Biochemist: The target is the DNA/RNA-binding protein Alba-like domain-containing protein from the BOP clade.

Target sequence: MDRYQRVEKPRNETPIRENEIRITALGRMRNYIGYGMSLLEENGHDEITIKAMGRAINKTVMVAELIKRRVAGLHQNTSIESVGITDTWEPLEEGLVPLETTRHVSMITLTLSKEPLDTSSPGYQPPIPAEEVKPAFDYEHEGVALS

Starting minibinder: MKKKKKKKKKKKDNWIIDTMEQFDDIDQLFEKLESGDEEELEQFIRKYFERLLSEDDDDFDFSDEEIEPLFRAFLKTFRALFKLFLKKKKKAQ

Modelled complex:
């Protein structure tokens, strides 16, 4: 592909929802954790959806576990699908024609919800035990849990 | 907050490259693990987990007692993903 360049253009896809977090391989987990907690505790959302592709999937799983340990009572559902990504390559030289290549990449969708989810789903997990939850500035009850 | 990071050595970062480059897609990872045993699955997932804990991220303030339960939860989610992969593969036949 040294005689071509990849065309960088927006994909025609669904807009990002207000309660959606898209995780990239280069993004920092602490920022995603903080944002997810803000959506659930400060912005009144009962549910958030975390999405990632490819190499970011393992980070997404970790981000979800860490959010669950800071926000009590979260049900989880996890799903995954294979999506096709078609790259368009424009020639850098006259006489060449554009090329298209298609690669398949896994996309995870992970839902954290204060309300119960479908418990028959293979990706369903109930909330973690309350004793494993550590709110950011209150170890269950300020001054009580630490005395 | 903007802090200039030191450039990482790109050469010889084989753990991430070997794992991620061998599996361009999680389906390829699961195909290898379908033929392996439970210990092989857990071993691969533990390497992912340990890499994430060692990355440049200040939010990992867990005691040694908290690490293994966290790993078990991490592994549980990957097992669920693996079940979903197997279900899709059956439908494709």
């Amino acid at each position: 592909m040294d005689r071509y360049q990849r065309v960088e253009k927006p994909r025609n896809e669904t807009p990002i929802r207000e309660n959606e977090i898209r995780i990239t391989a280069l993004g920092r987990m602490r920022n995603y954790i903080g944002y997810g907690m803000s959506l659930l505790e400060e912005n009144g959302h009962d549910e958030i959806t975390i999405k990632a592709m490819g190499r970011a999937i393992n980070k997404t799983v970790m981000v979800a576990e860490l959010i669950k340990r800071r926000v009590a009572g979260l049900h989880q559902n996890t799903s995954i699908e294979s999506v096709g990504i078609t790259d368009t390559w424009e020639p850098l030289e006259e006489g060449l024609v554009p090329l298209e290549t298609t690669r398949h990449v896994s996309m995870i969708t992970l839902t954290l919800s204060k309300e119960p989810l479908d418990t028959s789903s293979p990706g369903y997990q109930p909330p973690i035990p309350a004793e494993e939850v550590k709110p950011a500035f209150d170890y269950e009850h300020e001054g009580v849990a630490l005395s | 907050m903007k802090k200039k990071k030191k450039k990482k050595k790109k050469k010889k970062d084989n753990w991430i490259i070997d794992t991620m480059e061998q599996f361009d897609d999680i389906d390829q990872l699961f195909e290898k693990l379908e033929s392996g045993d439970e210990e092989e699955l857990e071993q691969f997932i533990r390497k992912y987990f340990e890499r994430l804990l060692s990355e440049d991220d200040d939010d990992f303030d867990f005691s040694d007692e908290e690490i293994e339960p966290l790993f078990r939860a991490f592994l549980k989610t990957f097992r669920a993903l693996f079940k979903l992969f197997l279900k899709k593969k059956k439908k494709a036949q």

All structures and binding effects here are computed, not measured.

Biochemist: What does Glu66Ile do, in the binder's fourth helix?

Structural biologist: Predicted binding is unchanged. Glu66 forms a salt bridge with target Lys134, while the uncharged isoleucine finds no steady partner. That bridge appears dispensable, and we keep the starting design.

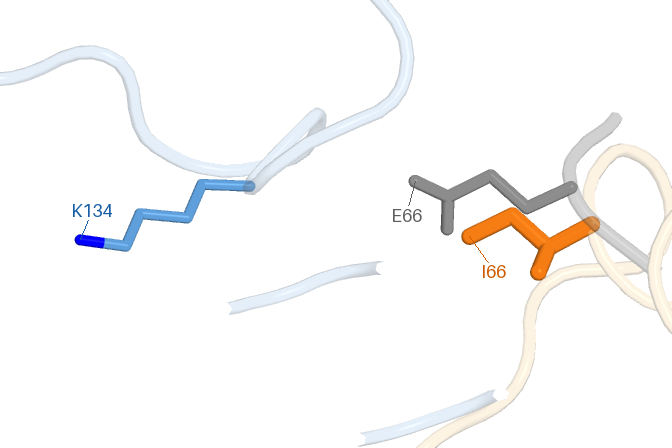
Glu66Ile near target Lys134, with the old side chain gray, the new one orange and target residues blue. Only one of the repeated predictions is pictured each time, with dashes for its possible hydrogen bonds; a bond that most other predictions lack is treated as absent in the text.

Biochemist: And Leu81Gly, farther along that helix?

Structural biologist: Again, predicted binding is unchanged. Leucine rests against target Thr78, Ile80 and Ile108; glycine, lacking a side chain, only grazes Thr78 and Ile80. The binder shifts, and new contacts, including one between its Phe60 and target Arg30, may compensate. Leucine stays.

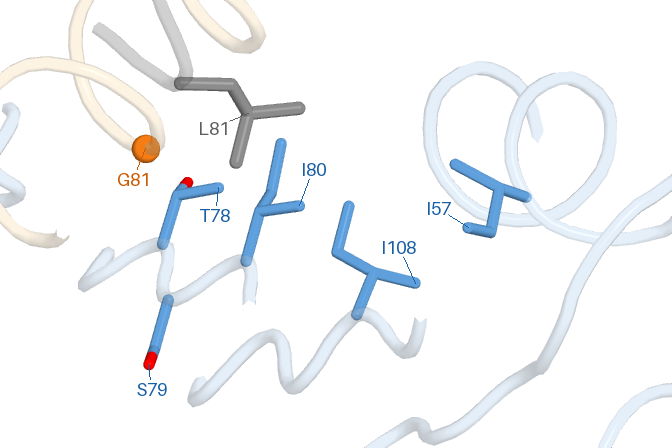
Leu81Gly with target Ile57, Thr78, Ser79, Ile80 and Ile108.

Biochemist: What about Glu21Asp in the first helix, Gln28Asp in the second and Asp61Asn in a loop?

Structural biologist: Together they improve predicted binding, making this the best design so far. Position 21 goes from brushing target Arg55 to brushing Arg6, and the other two have no stable contact before or after. Binder Phe60 settles against target Arg30, but it also does so in the earlier candidates, so the contacts leave the gain unexplained.

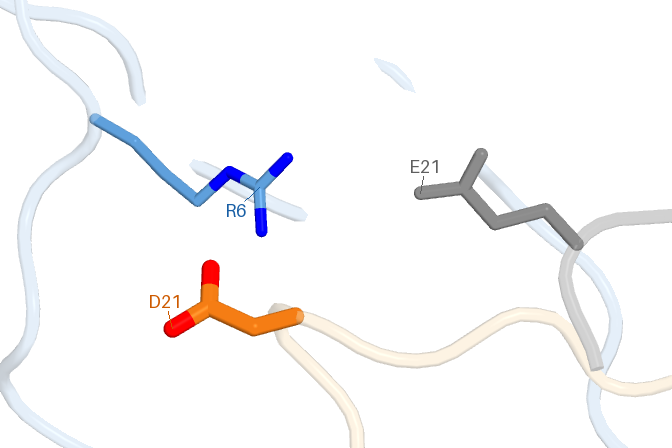
Glu21Asp near target Arg6, with the old binder overlaid on the new pose.

Biochemist: With those carried forward, how does Lys8His fare?

Structural biologist: It leaves predicted binding unchanged. Neither side chain, in this loop near the binder's beginning, holds on to the target, so the change is set aside.

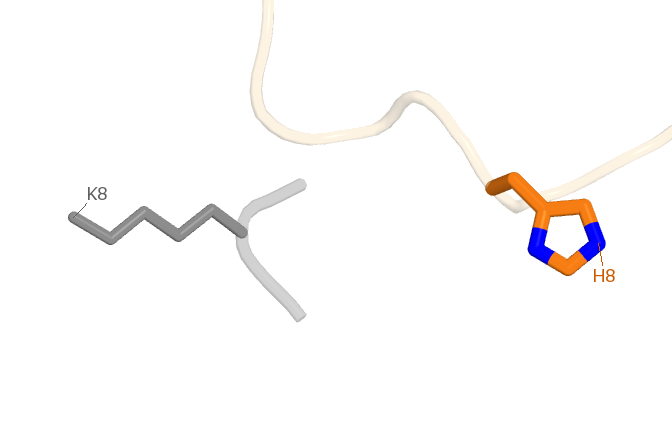
Lys8His, with the old binder overlaid on the new pose and no target residue close enough to draw.

Biochemist: Suppose we combine Trp15Phe, Phe49Met and Leu81Lys, in the first, third and fourth helices.

Structural biologist: Predicted binding is sharply reduced. Trp15 lies against target Arg22, Lys51, Ala52, Met53 and Met107, and the smaller phenylalanine loses that whole patch. Met49 preserves the contact with target Met62. Lys81 hydrogen-bonds to the target's Ile80 backbone but gives up Thr78 and Ser79, and the binder moves. Losing the large ring or putting charge beside a hydrophobic residue could each be costly. None is kept.

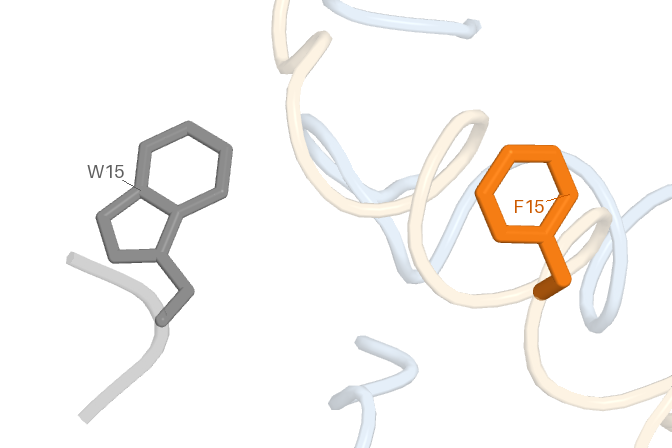
Trp15Phe, with the old binder overlaid on the new pose and no target residue within drawing range.

Biochemist: What of Asp24Glu and Asp59Asn in loops, with Glu55Gln in the third helix and Lys88Arg in the fourth?

Structural biologist: Predicted binding holds level, so we pass over them. Asn59 gives up aspartate's salt bridges with target Arg28 and Arg30, and Arg88 loses lysine's hydrogen bond to the target's Ile80 backbone. Position 24 loses a faint touch on target Gly54, while 55 has no steady partner either way. These polar links seem to contribute little.

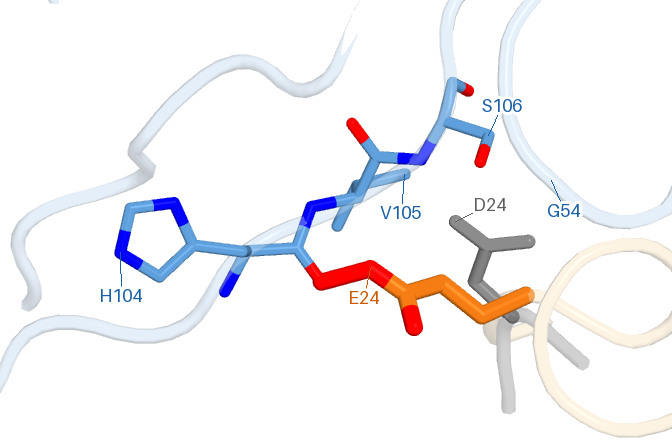
Asp24Glu with target Gly54, His104, Val105 and Ser106.

Biochemist: Does Thr19Gln, in the first helix, make a difference?

Structural biologist: No, predicted binding is unchanged. Threonine touches target Met53 and Val105 and hydrogen-bonds to Arg103; the longer glutamine leans on target Thr24 instead. The exchange looks roughly even, and threonine remains.

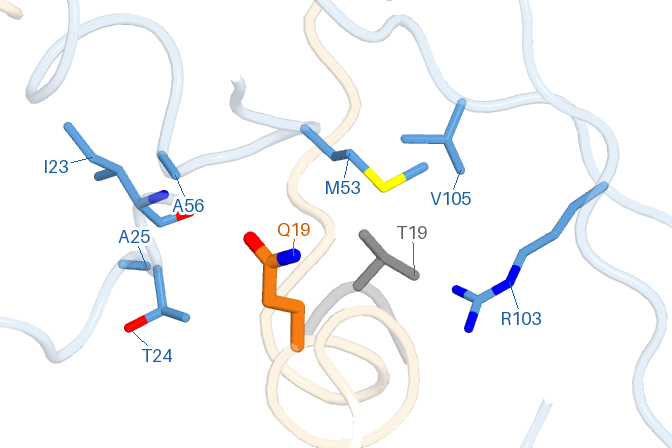
Thr19Gln among target Thr24, Met53, Arg103, Val105 and their neighbors.

Biochemist: How about Ile17Leu, Tyr48Gln and Ala73Leu, in the first, third and fourth helices?

Structural biologist: That candidate has reduced predicted binding and is dropped. Leu17 makes fuller contact with target Glu8, and Gln48 replaces tyrosine's packing against target Asn58 with a hydrogen bond. Leu73 meets target Glu65, as alanine does, but nearby binder Leu70 loses target Arg69. Crowding at 73 or the missing ring at 48 might be responsible.

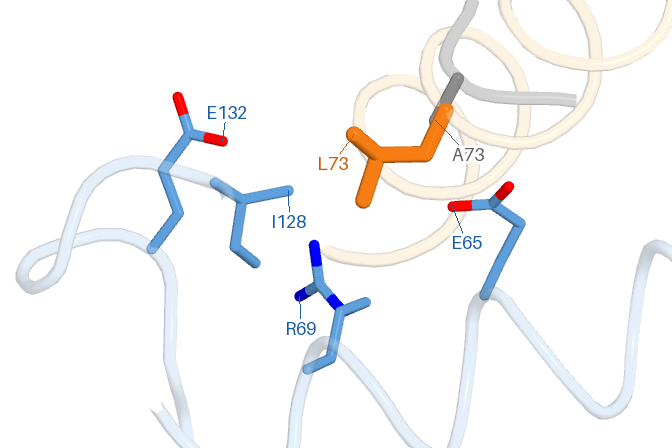
Ala73Leu with target Glu65, Arg69, Ile128 and Glu132.

Biochemist: What happens with Asp59Leu, in the loop between the third and fourth helices?

Structural biologist: Predicted binding is improved, and this becomes the best design so far. Leucine surrenders the salt bridges to target Arg28 and Arg30 and nestles against Met29, Arg30, Ile33 and Leu66. Neighboring binder Phe60 leaves target Arg30 and Ile33 for Met62. The earlier candidate with asparagine here loses the charge without any gain, so the benefit probably comes from covering this largely hydrophobic patch.

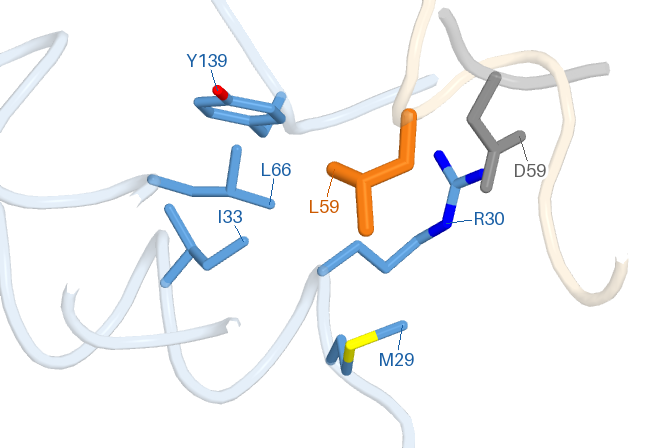
Asp59Leu with target Met29, Arg30, Ile33, Leu66 and Tyr139, the old binder overlaid on the new pose.

Biochemist: Building on that, what do Lys9Asp, in the opening loop, and Ala73Gly and Ala80Ile, in the fourth helix, do?

Structural biologist: They leave predicted binding where it is. Position 9 stays unengaged, and 73 just skims target Glu65 and Arg69 either way. Ile80 reaches target Thr78 and Gln125, where alanine only grazes Pro122 and Gly123, but binder Thr77 loses its contact with target Thr78. Gains and losses may cancel, and nothing carries forward.

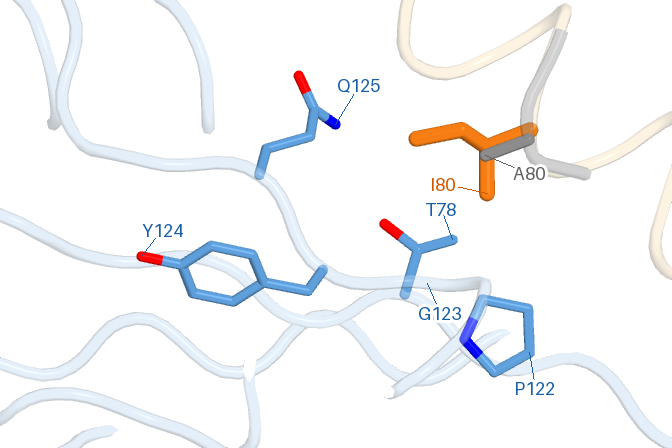
Ala80Ile with target Thr78, Pro122, Gly123, Tyr124 and Gln125.

Biochemist: Take Asp27Glu, Leu52His and Phe78Arg, in the second, third and fourth helices, plus Asp58Thr in a loop.

Structural biologist: Predicted binding is reduced, so they are discarded. Leu52 fits among target Met29, Asn58, Lys59 and Met62, none of which histidine holds. Phe78 covers target Asn58 and Val61, whereas arginine hardly reaches Asn58. Glu27 loses the hydrogen bonds to target Ser106, Thr58 loses a light touch on target Arg30, and the binder shifts. Replacing hydrophobic side chains with polar ones is a plausible cause, though no change is isolated.

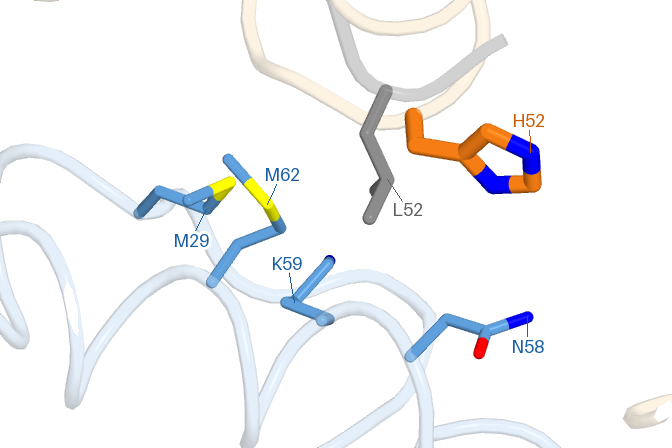
Leu52His with target Met29, Asn58, Lys59 and Met62.

Biochemist: And Ile26Ala alone, in the second helix?

Structural biologist: It reduces predicted binding. Isoleucine sits against target Ile57, while alanine only brushes Gly54 and Ser106. Adjacent binder Asp27 also loses its bond to the target's Ser106 backbone. A methyl group seems too small to seat this segment, so isoleucine stays.

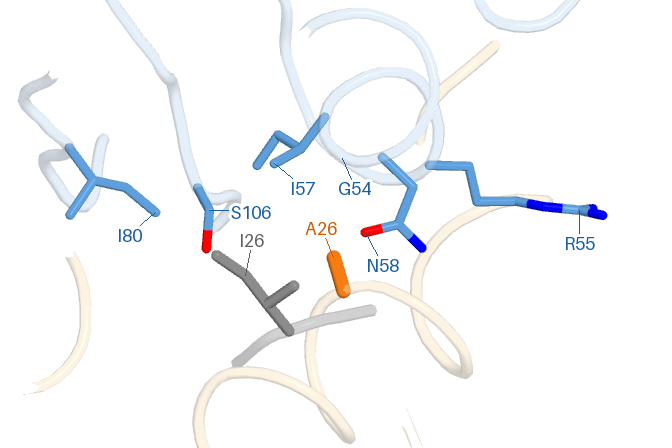
Ile26Ala with target Gly54, Arg55, Ile57, Asn58, Ile80 and Ser106.

Biochemist: What about its neighbor, with Asp27Ala?

Structural biologist: Here predicted binding is unchanged. Alanine cannot make aspartate's hydrogen bonds to the side chain and backbone of target Ser106, but binder Asp25 takes them over, which may explain the tolerance. We don't adopt it.

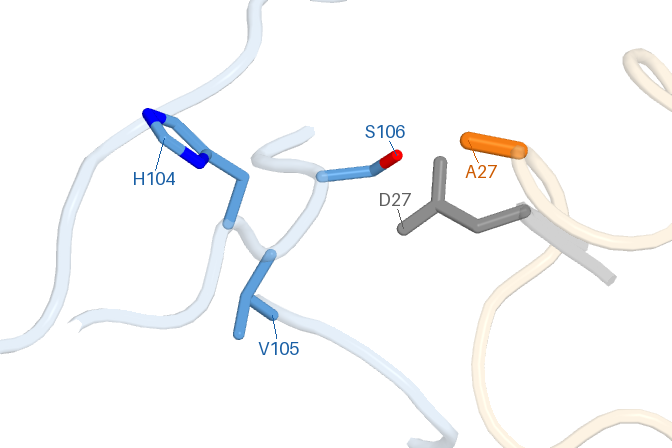
Asp27Ala beside target His104, Val105 and Ser106.

Biochemist: How does Asp27His do alongside Pro69Glu, Ala73Gly and Leu84Gln, all three in the fourth helix?

Structural biologist: Predicted binding is improved, and all four enter the best design so far. His27 retains a hydrogen bond to target Ser106 and spreads its ring across Ile80, Glu81 and Ser82. As the binder shifts, its Asp25 also bonds to Ser106, and its Ile26 moves from target Ile57 to Ile80.

Where proline merely grazes target Arg69, Glu69 bonds to it through the backbone, though it lies near the like-charged target Glu132. Gly73 remains peripheral. Gln84 keeps leucine's contact with target Pro122 and trades packing on Ile80 for a hydrogen bond to the target's Thr78 backbone. Broader contact with the target's strands may help, but no single change can take the credit.

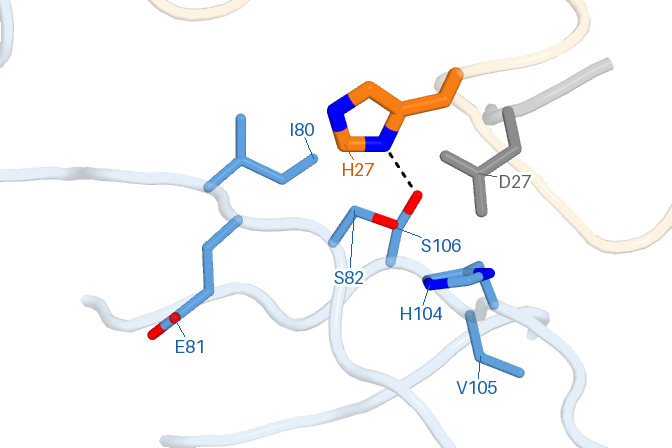
Asp27His with target Ile80, Glu81, Ser82, His104, Val105 and Ser106.

Biochemist: From there, what about Tyr48Ile in the third helix, with Leu81Met, Lys83Met and Lys88Ala in the fourth?

Structural biologist: Predicted binding stays the same, and none is retained. Ile48 meets target Asn58 as tyrosine does. The flexible Met81 keeps target Thr78 and Ile80, leaves Ser79 and reaches Ile57 and Ile108. Position 83 remains unengaged. Ala88 loses the bond to the target's Ile80 backbone, but binder Gln84 supplies one, perhaps compensating.

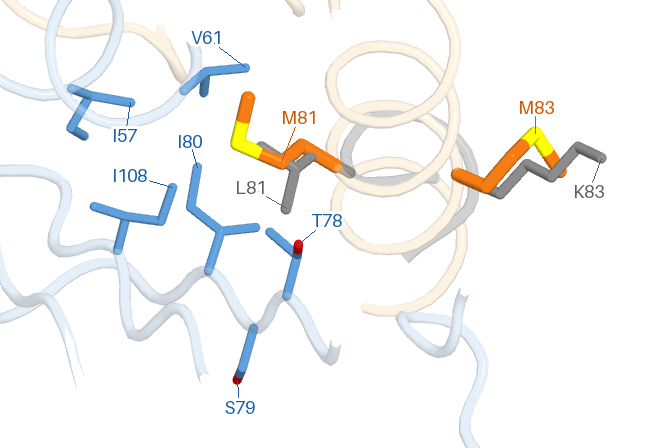
Leu81Met and Lys83Met, with target Ile57, Val61, Thr78, Ser79, Ile80 and Ile108.

Biochemist: What does Ile26Tyr do, back in the second helix?

Structural biologist: Predicted binding is reduced. Tyrosine keeps isoleucine's contact with target Ile80, adds Ile57, and hydrogen-bonds to Asn58 and, through its backbone, Ser106. However, binder Asp25 and His27 each lose a hydrogen bond to Ser106. The bulky ring may unsettle its neighbors. Given the alanine result, a medium-sized side chain seems to fit best, and isoleucine remains.

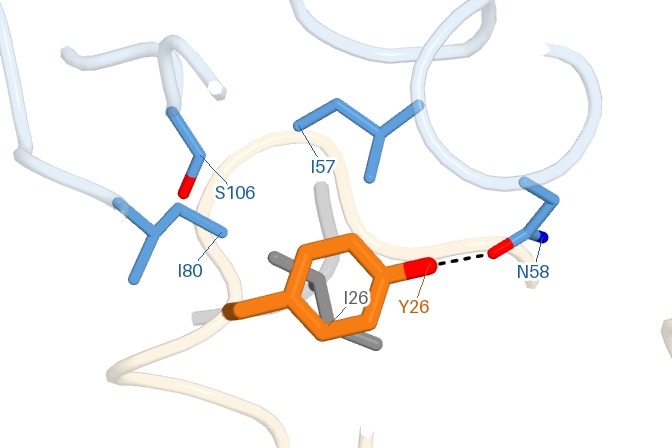
Ile26Tyr with target Ile57, Asn58, Ile80 and Ser106.

Biochemist: And Asp25Asn and Asp58Ser in loops, with Thr77Ile in the fourth helix?

Structural biologist: This combination reduces predicted binding. Isoleucine preserves threonine's packing on target Val61 and Thr78 but has no hydroxyl to bond with Gln76 and Gln125. Asn25 still bonds to target Ser106, although its bond to the target backbone moves to His104. Ser58 engages target Met29 and Arg30 more closely than aspartate does, yet the binder shifts and its Leu59 loses target Ile33. Any of these could contribute, and none is kept.

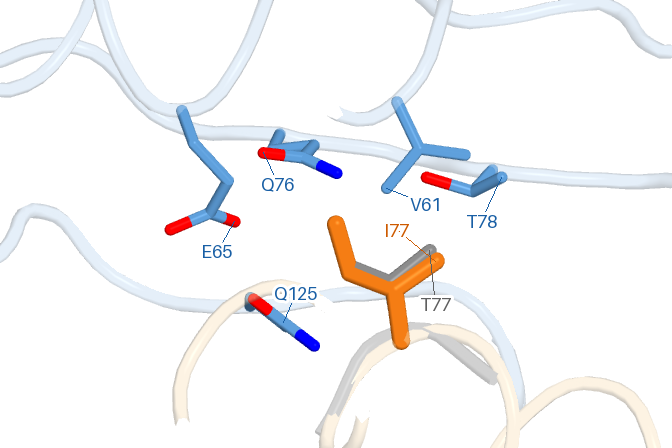
Thr77Ile with target Val61, Glu65, Gln76, Thr78 and Gln125.

Biochemist: Which design comes out best overall?

Structural biologist: The one carrying Glu21Asp, Asp27His, Gln28Asp, Asp59Leu, Asp61Asn, Pro69Glu, Ala73Gly and Leu84Gln. Its predicted binding is greatly improved over the start, and its interface is modelled with confidence.

Final sequence: MKKKKKKKKKKKDNWIIDTMDQFDDIHDLFEKLESGDEEELEQFIRKYFERLLSEDDDLFNFSDEEIEELFRGFLKTFRALFKQFLKKKKKAQ

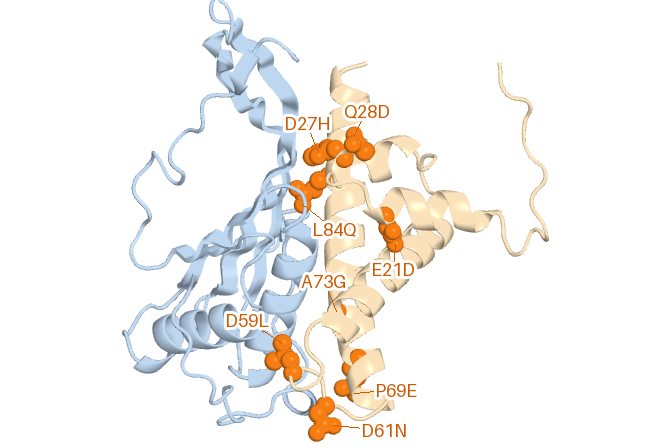
The final complex, with the target pale blue, the binder pale orange and side chains differing from the start as orange spheres.

Biochemist: So what does this target want from a binder?

Structural biologist: The predictions favor hydrophobic cover for the target's helices around Met29, Ile33, Val61, Met62 and Leu66, supplied by binder Phe49, Leu52, Leu59, Phe60, Leu70, Phe74 and Phe78. Leucine at 59 has the clearest support, outdoing a salt-bridging aspartate.

At the target's strands, they favor a medium-sized hydrophobic residue at binder position 26, flanked by hydrogen-bonding partners for target Ser106, here Asp25 and His27. Binder Thr77 and Gln84 add polar links to target Gln76, Gln125 and Thr78, though the evidence for these, as for His27, comes from combined changes.

The salt bridge at binder position 66 and the bulk at 81 appear optional. The predictions argue against alanine or tyrosine at 26 and, more tentatively, against shrinking Trp15, enlarging 73, removing the hydroxyl at 77, or placing polar or charged side chains at 52, 78 and 81.